Designing a minibinder against a MaoC-like domain-containing protein

The target is a MaoC-like domain-containing protein from Alphaproteobacteria.

Target sequence: MVTGERSWFDDLVVGEVQRSRTLTVDRDAMLDYARRYDPWDFHVDEAAATQSHFGGLIASGGYTISLSYILGHETMAKDGKPWAFLGGFDWQLKFQKPVRAGDALTLTDTILELTPSRKGGRGIVKFRREMWNQAGEVVLSIDIVGLVASRG

Starting binder sequence: SIVPEIQIRPLDDSPDSFEVRMTNHPLNENGEEEDPDDADEEEYGELYEAQAEFNEFLLGVSPAIFLNS

Here is the predicted structure of the unmutated complex.
């Protein structure tokens, strides 16, 4: 049960964009994650990574996703009020560019479609989450179809 | 009921780009897909469990799974 003020399905508008703060990728945190969960050479060993196709260390996909969850607390909201999100039925994640230590990452959530429930009490939201680097490139894109509760 | 499905594929010839998709299929008693709008409170709990399972899968997601052939 989520308490406090919420942004309800009724408050959402197609085309609205919410933007997070910018987060700088911490090298030590990136490496610590990789050593624990994803210890491929190109994630943990700079010399091996430099020799690889990637040309240097890159973040684990899972670490990049964890950063999107952190920033997502700011974008899955309206006027500082978290969406009354009930769950997702479809999650399409596209890892489009490598993430590296020192990258400055910003997240946006854009509402693409809103479909009110036939029964009331909720609606279906399709939204696009995009993580942008300092060069204005999308490094991770996530299209989500989920449910948000209506004001009641 | 909710039946999760996870798919992973490369986006292009580059090992830098790939897609992971999780679809939660709401099924009726006959195994037929139903409208997500018809999901009930029990199915909300199933969505939560499917998301937790997907998050565990994502912990180690890496383009390396396409490089090892």

All structures and outcomes here are computed predictions, and none has been tested in the lab.

1. The first variant makes L58M in the binder's first helix, where leucine rests against the target's I65 and L93. It is predicted to bind worse than the starting design, which remains the reference. The variant cannot be placed reliably on the target, but a longer, more flexible methionine may fit this hydrophobic patch less snugly.

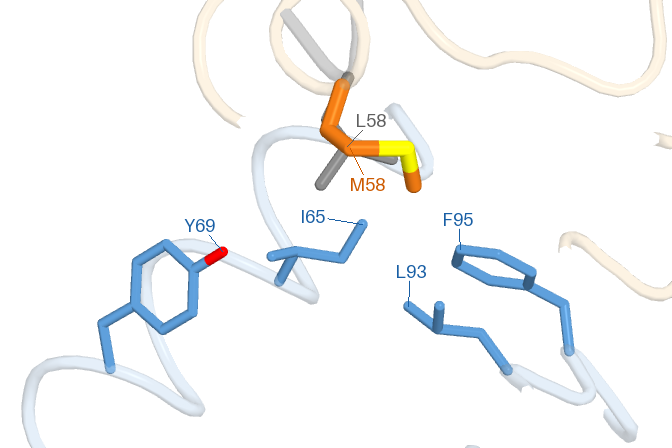
L58M near target I65, Y69, L93 and F95, with the old side chain gray, the new one orange and target residues blue. Only one of the repeated predictions is pictured each time, with dashes for its possible hydrogen bonds; only those that persist from model to model count as bonds in the text.

2. S14M and S62M change two binder loop serines. S14 has no lasting target contact, while S62 grazes the target's D38, W40, F42 and H43. The pair is predicted to be very harmful. No dependable binding mode emerges. Methionine might crowd the target at position 62, though the two effects cannot be separated.

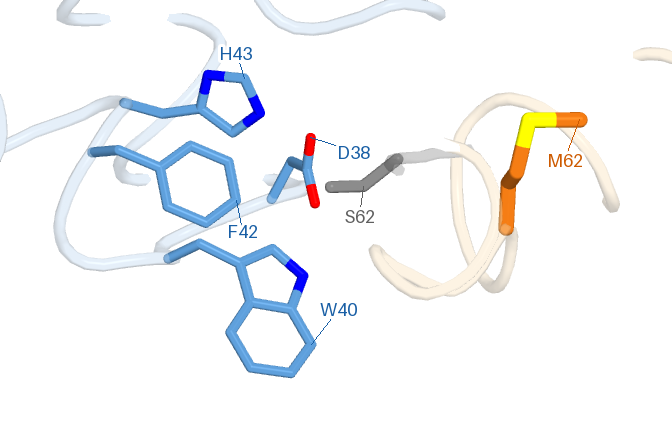
S62M overlaid on the reference pose, beside target D38, W40, F42 and H43.

3. Next come D16N and A39R, both in loops. Binder D16 lies against target F54 and P98, and the backbone of binder A39 hydrogen-bonds to target R122. Predicted binding is much worse, and the complex is too uncertain to interpret. One possibility is that the new arginine is repelled by the positive charge of R122.

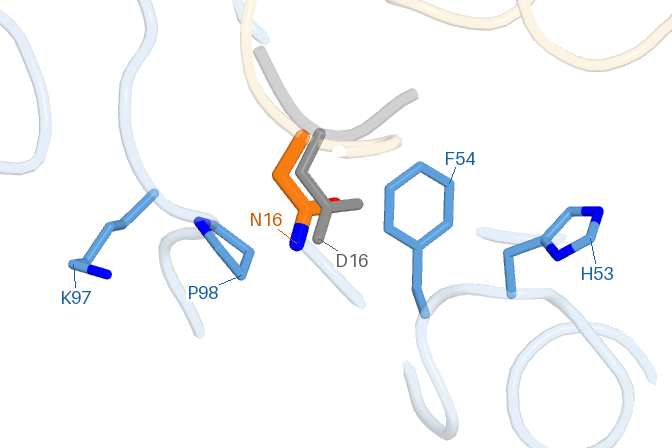
D16N beside target H53, F54, K97 and P98.

4. Y44L replaces a first-helix tyrosine that touches target L86, R122 and L147 and hydrogen-bonds to R122. The substitution is predicted to be harmful. With no trustworthy placement of the binder, the cause is unclear, although leucine's particular shape may be a poor match for this surface.

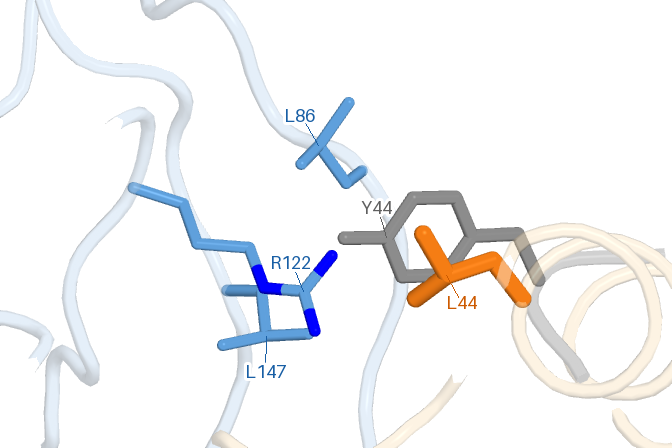
Y44L near target L86, R122 and L147.

5. L47V and Q51R sit a turn apart on the same helix. Binder L47 covers target G87 and F89, while Q51 leans on target W91 and hydrogen-bonds to it. This variant is predicted to bind much worse and has no well-defined pose. Valine may fall short of the target, or arginine may bring an unwelcome charge to an aromatic surface.

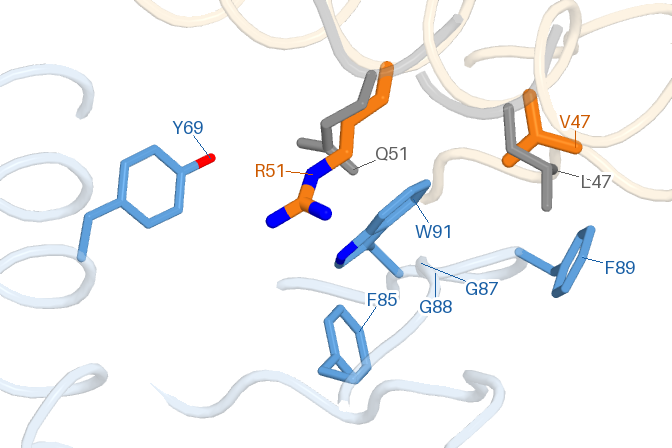
L47V and Q51R with target Y69, G87, F89 and W91.

6. V61Y alters a loop valine that nestles against target G61 and F95 and shares a backbone hydrogen bond with G61. The change is predicted to be very harmful. The new contacts cannot be read with confidence, but a tyrosine ring is probably too large for a spot where the two backbones come so close.

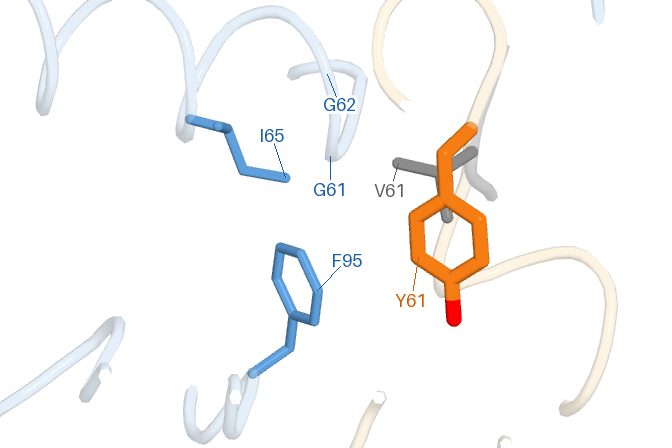
V61Y beside target G61, G62, I65 and F95.

7. Q51F changes only the helix glutamine that touches and hydrogen-bonds to target W91. It is predicted to be helpful, and this variant becomes the reference. Phenylalanine gives up the hydrogen bond but contacts both Y69 and W91 on the target, while binder Y44 stops leaning on target R122. A nonpolar ring likely suits these two aromatic neighbours better than a polar side chain does.

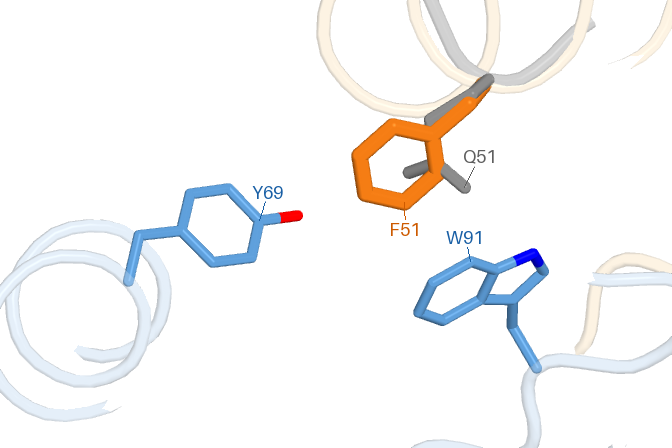
Q51F with target Y69 and W91.

8. M22S and P26V lie in the binder's second strand, which pairs with a target strand. M22 touches target W91 and bonds to its backbone, and P26 rests on target F89. The variant is predicted to bind better, so both substitutions are kept. Serine retains the backbone bond, and valine still meets F89. Nearby, binder D37 gains a salt bridge to target R122 and binder A39 a backbone hydrogen bond to target K119, though some other contacts drop away. Valine may make a more regular strand than proline, but neither substitution is tested alone.

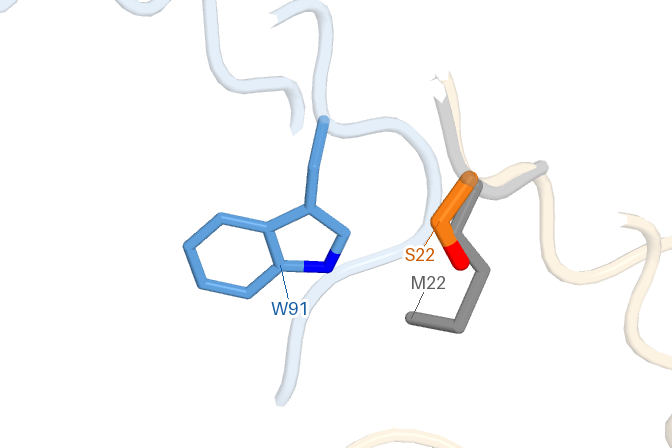
M22S next to target W91.

9. L11F and E19K change a loop residue and a strand residue that both touch target K94. Binder E19 also hydrogen-bonds to target Q92. Together they are predicted to be very harmful. The phenylalanine keeps K94 and reaches target Q96, but the lysine loses Q92, and binder L67 loses target F42. Swapping a negative charge for a positive one beside K94 is a plausible cause.

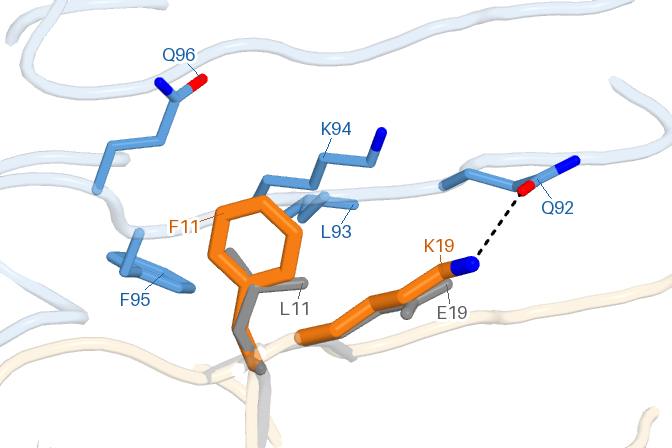
E19K and L11F near target Q92, K94 and Q96.

10. P36Y replaces a loop proline lying against target F89, and Y44I replaces the tyrosine that touches target L86 and L147 and hydrogen-bonds to R122. Predicted binding improves, making this the new reference. Binder Y36 spans target F89 and V145, while I44 keeps L147 and lacks the hydrogen bond. Since leucine at 44 was predicted to be harmful, either isoleucine fits better or the added coverage from Y36 outweighs a loss there.

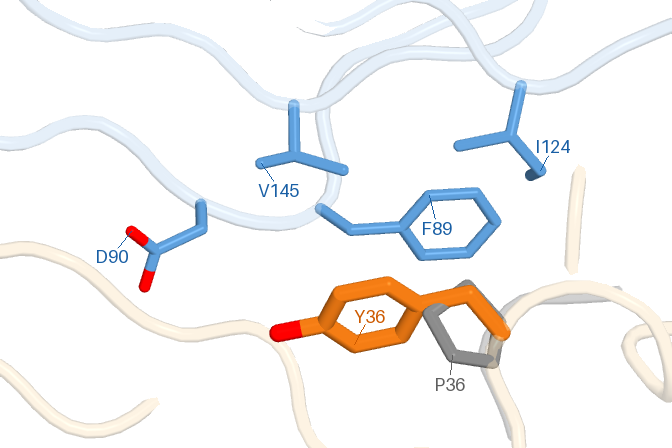
P36Y with target F89, D90, I124 and V145.

11. F18L changes a strand residue that touches target F95 and pairs with its backbone. The variant is predicted to bind worse. Leucine keeps both interactions, while elsewhere binder D16 gains contact with target P98 and binder A39 loses its bond to target K119. The local contacts do not explain the result, though an aromatic ring may cover F95 more fully.

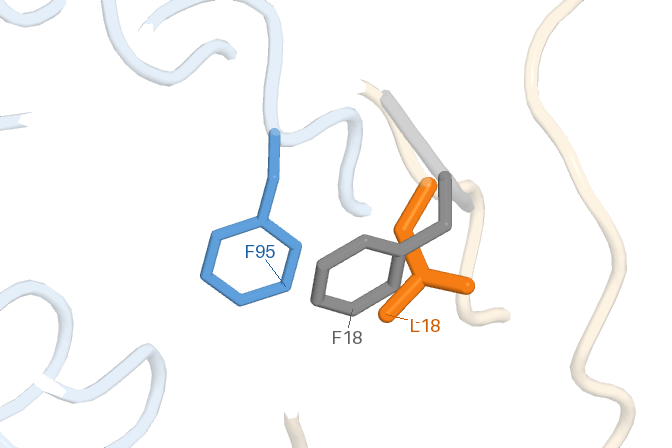
F18L beside target F95.

12. V61I and S62D alter neighbouring loop residues. Binder V61 touches target G61 and F95 and bonds to the G61 backbone, while S62 hydrogen-bonds to target H43. The pair is predicted to be harmless but no improvement, so the reference stays. Isoleucine still touches G61 but loses the backbone bond and F95. Aspartate keeps the H43 bond and settles against target W40, F42 and D38, close to the last one's negative charge. Gains and losses may roughly cancel.

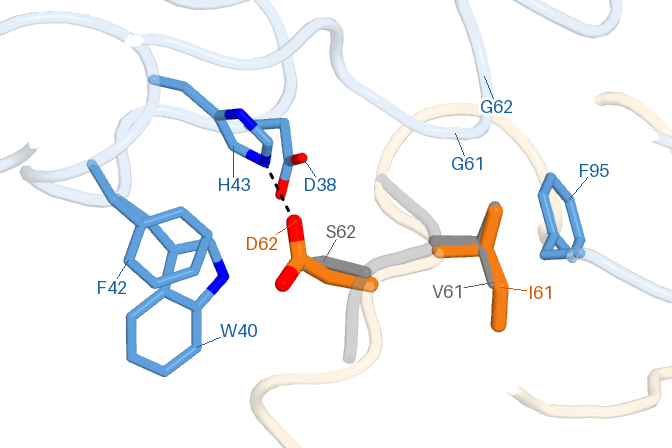
V61I and S62D among target D38, W40, F42, H43, G61 and F95.

13. D38L changes the binder's own D38, a loop residue whose backbone bonds to target K119. It comes with A64R in the second helix, where alanine meets target W40 and F42. This variant is predicted to bind much worse. Leucine keeps the bond and touches target R118 and K119, and arginine still meets both rings, but binder R21 and T23 lose their links to target D90. A bulky, charged residue at 64 might shift the binder, or leucine may suit the basic target loop poorly.

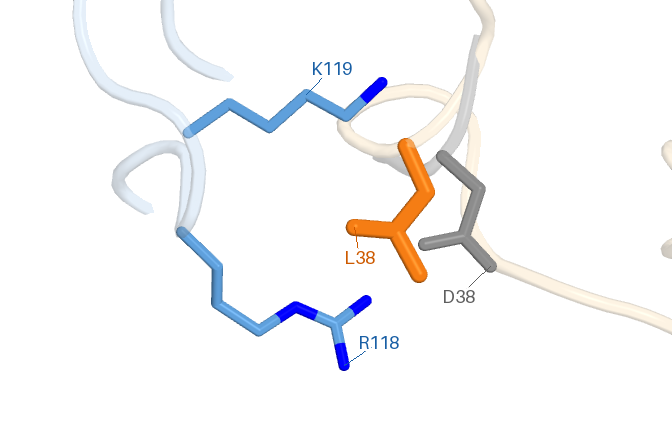
D38L near target R118 and K119.

14. D38S revisits that binder position, with its backbone bond to target K119, while Y48R changes a first-helix tyrosine with no consistent target contact. The combination is predicted to be helpful and is carried forward. Serine preserves the backbone bond, and arginine only brushes target L86. These contacts do not account for the gain, but they suggest that position 38 can do without a negative charge.

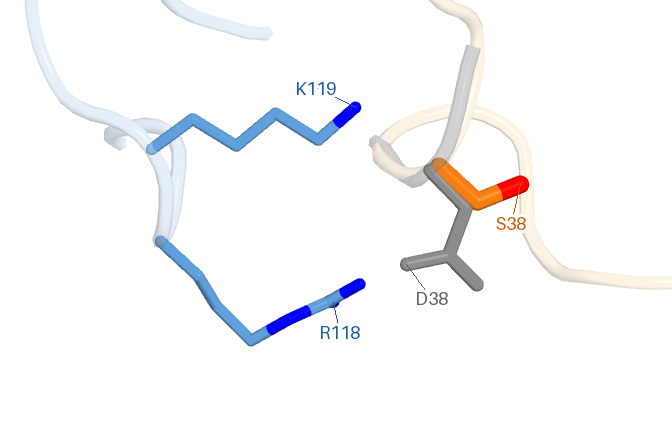
D38S near target R118 and K119.

15. F18D replaces the strand phenylalanine paired with target F95, and L58F replaces the helix leucine against target I65 and L93. Binding is predicted to be much worse, with no credible arrangement of the complex. Both changes are suspect: aspartate puts a charge against a nonpolar ring, and phenylalanine adds bulk where leucine seems to fit.

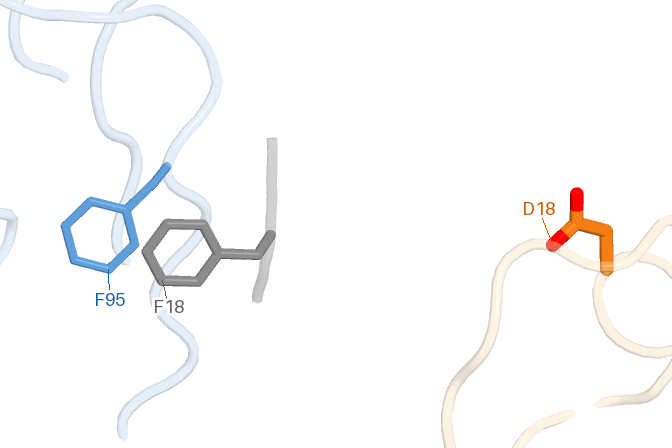
F18D overlaid on the reference pose, beside target F95.

16. A39R and L58F now appear together. Binder A39 touches target F89 and bonds through its backbone to K119 and R122, while L58 meets target I65 and L93. The pair is predicted to be very harmful. Phenylalanine keeps the same partners, but arginine loses both backbone bonds and sits near the like charge of K119. Binder D37 and S38 also lose bonds to target R122 and K119, respectively. Repulsion would fit both variants containing A39R, although L58F may contribute.

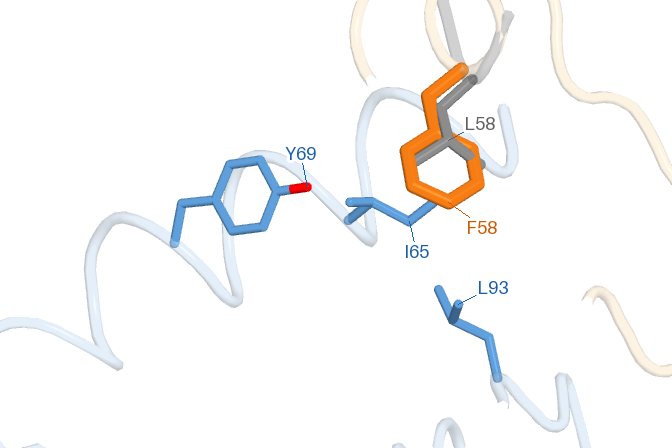
L58F with target I65, Y69 and L93.

The best design is variant 14, which carries M22S, P26V, P36Y, D38S, Y44I, Y48R and Q51F. It is predicted to bind far better than the starting design, with a confidently modelled interface.

Final binder sequence: SIVPEIQIRPLDDSPDSFEVRSTNHVLNENGEEEDYDSADEEEIGELREAFAEFNEFLLGVSPAIFLNS

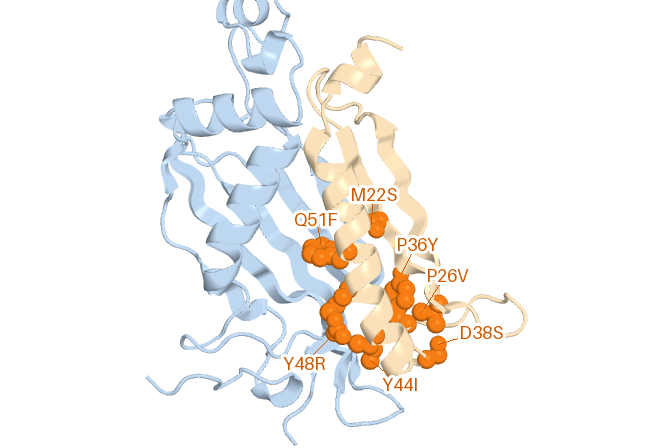
The final complex, with the target pale blue, the binder pale orange and side chains that differ from the start as orange spheres.

The predictions favor a binder whose strand pairs with the target's, with binder positions 18, 20, 22 and 24 bonding to the backbone of target F95, L93, W91 and F89. Phenylalanine is preferred over leucine at 18, while serine is acceptable at 22 alongside valine at 26. Polar side chains support this pairing, with binder E19 reaching target Q92 and K94, and binder R21 and T23 holding target D90.

Beside the strand, the favored helix face is hydrophobic: phenylalanine at 51 for target Y69 and W91, leucine at 58 for I65 and L93, and leucine at 47 over G87 and F89. The best design also covers target F89 and V145 with tyrosine at 36, introduced together with isoleucine at 44. It meets the basic target residues R118, K119 and R122 with aspartate at 37 and small residues at 38 and 39.

The predictions argue against methionine at binder position 58, leucine at 44 and tyrosine at 61. Less directly, because the evidence comes from paired substitutions, they discourage positive charges at 19, 39, 51 and 64, aspartate at 18, phenylalanine at 58 and methionine at 62.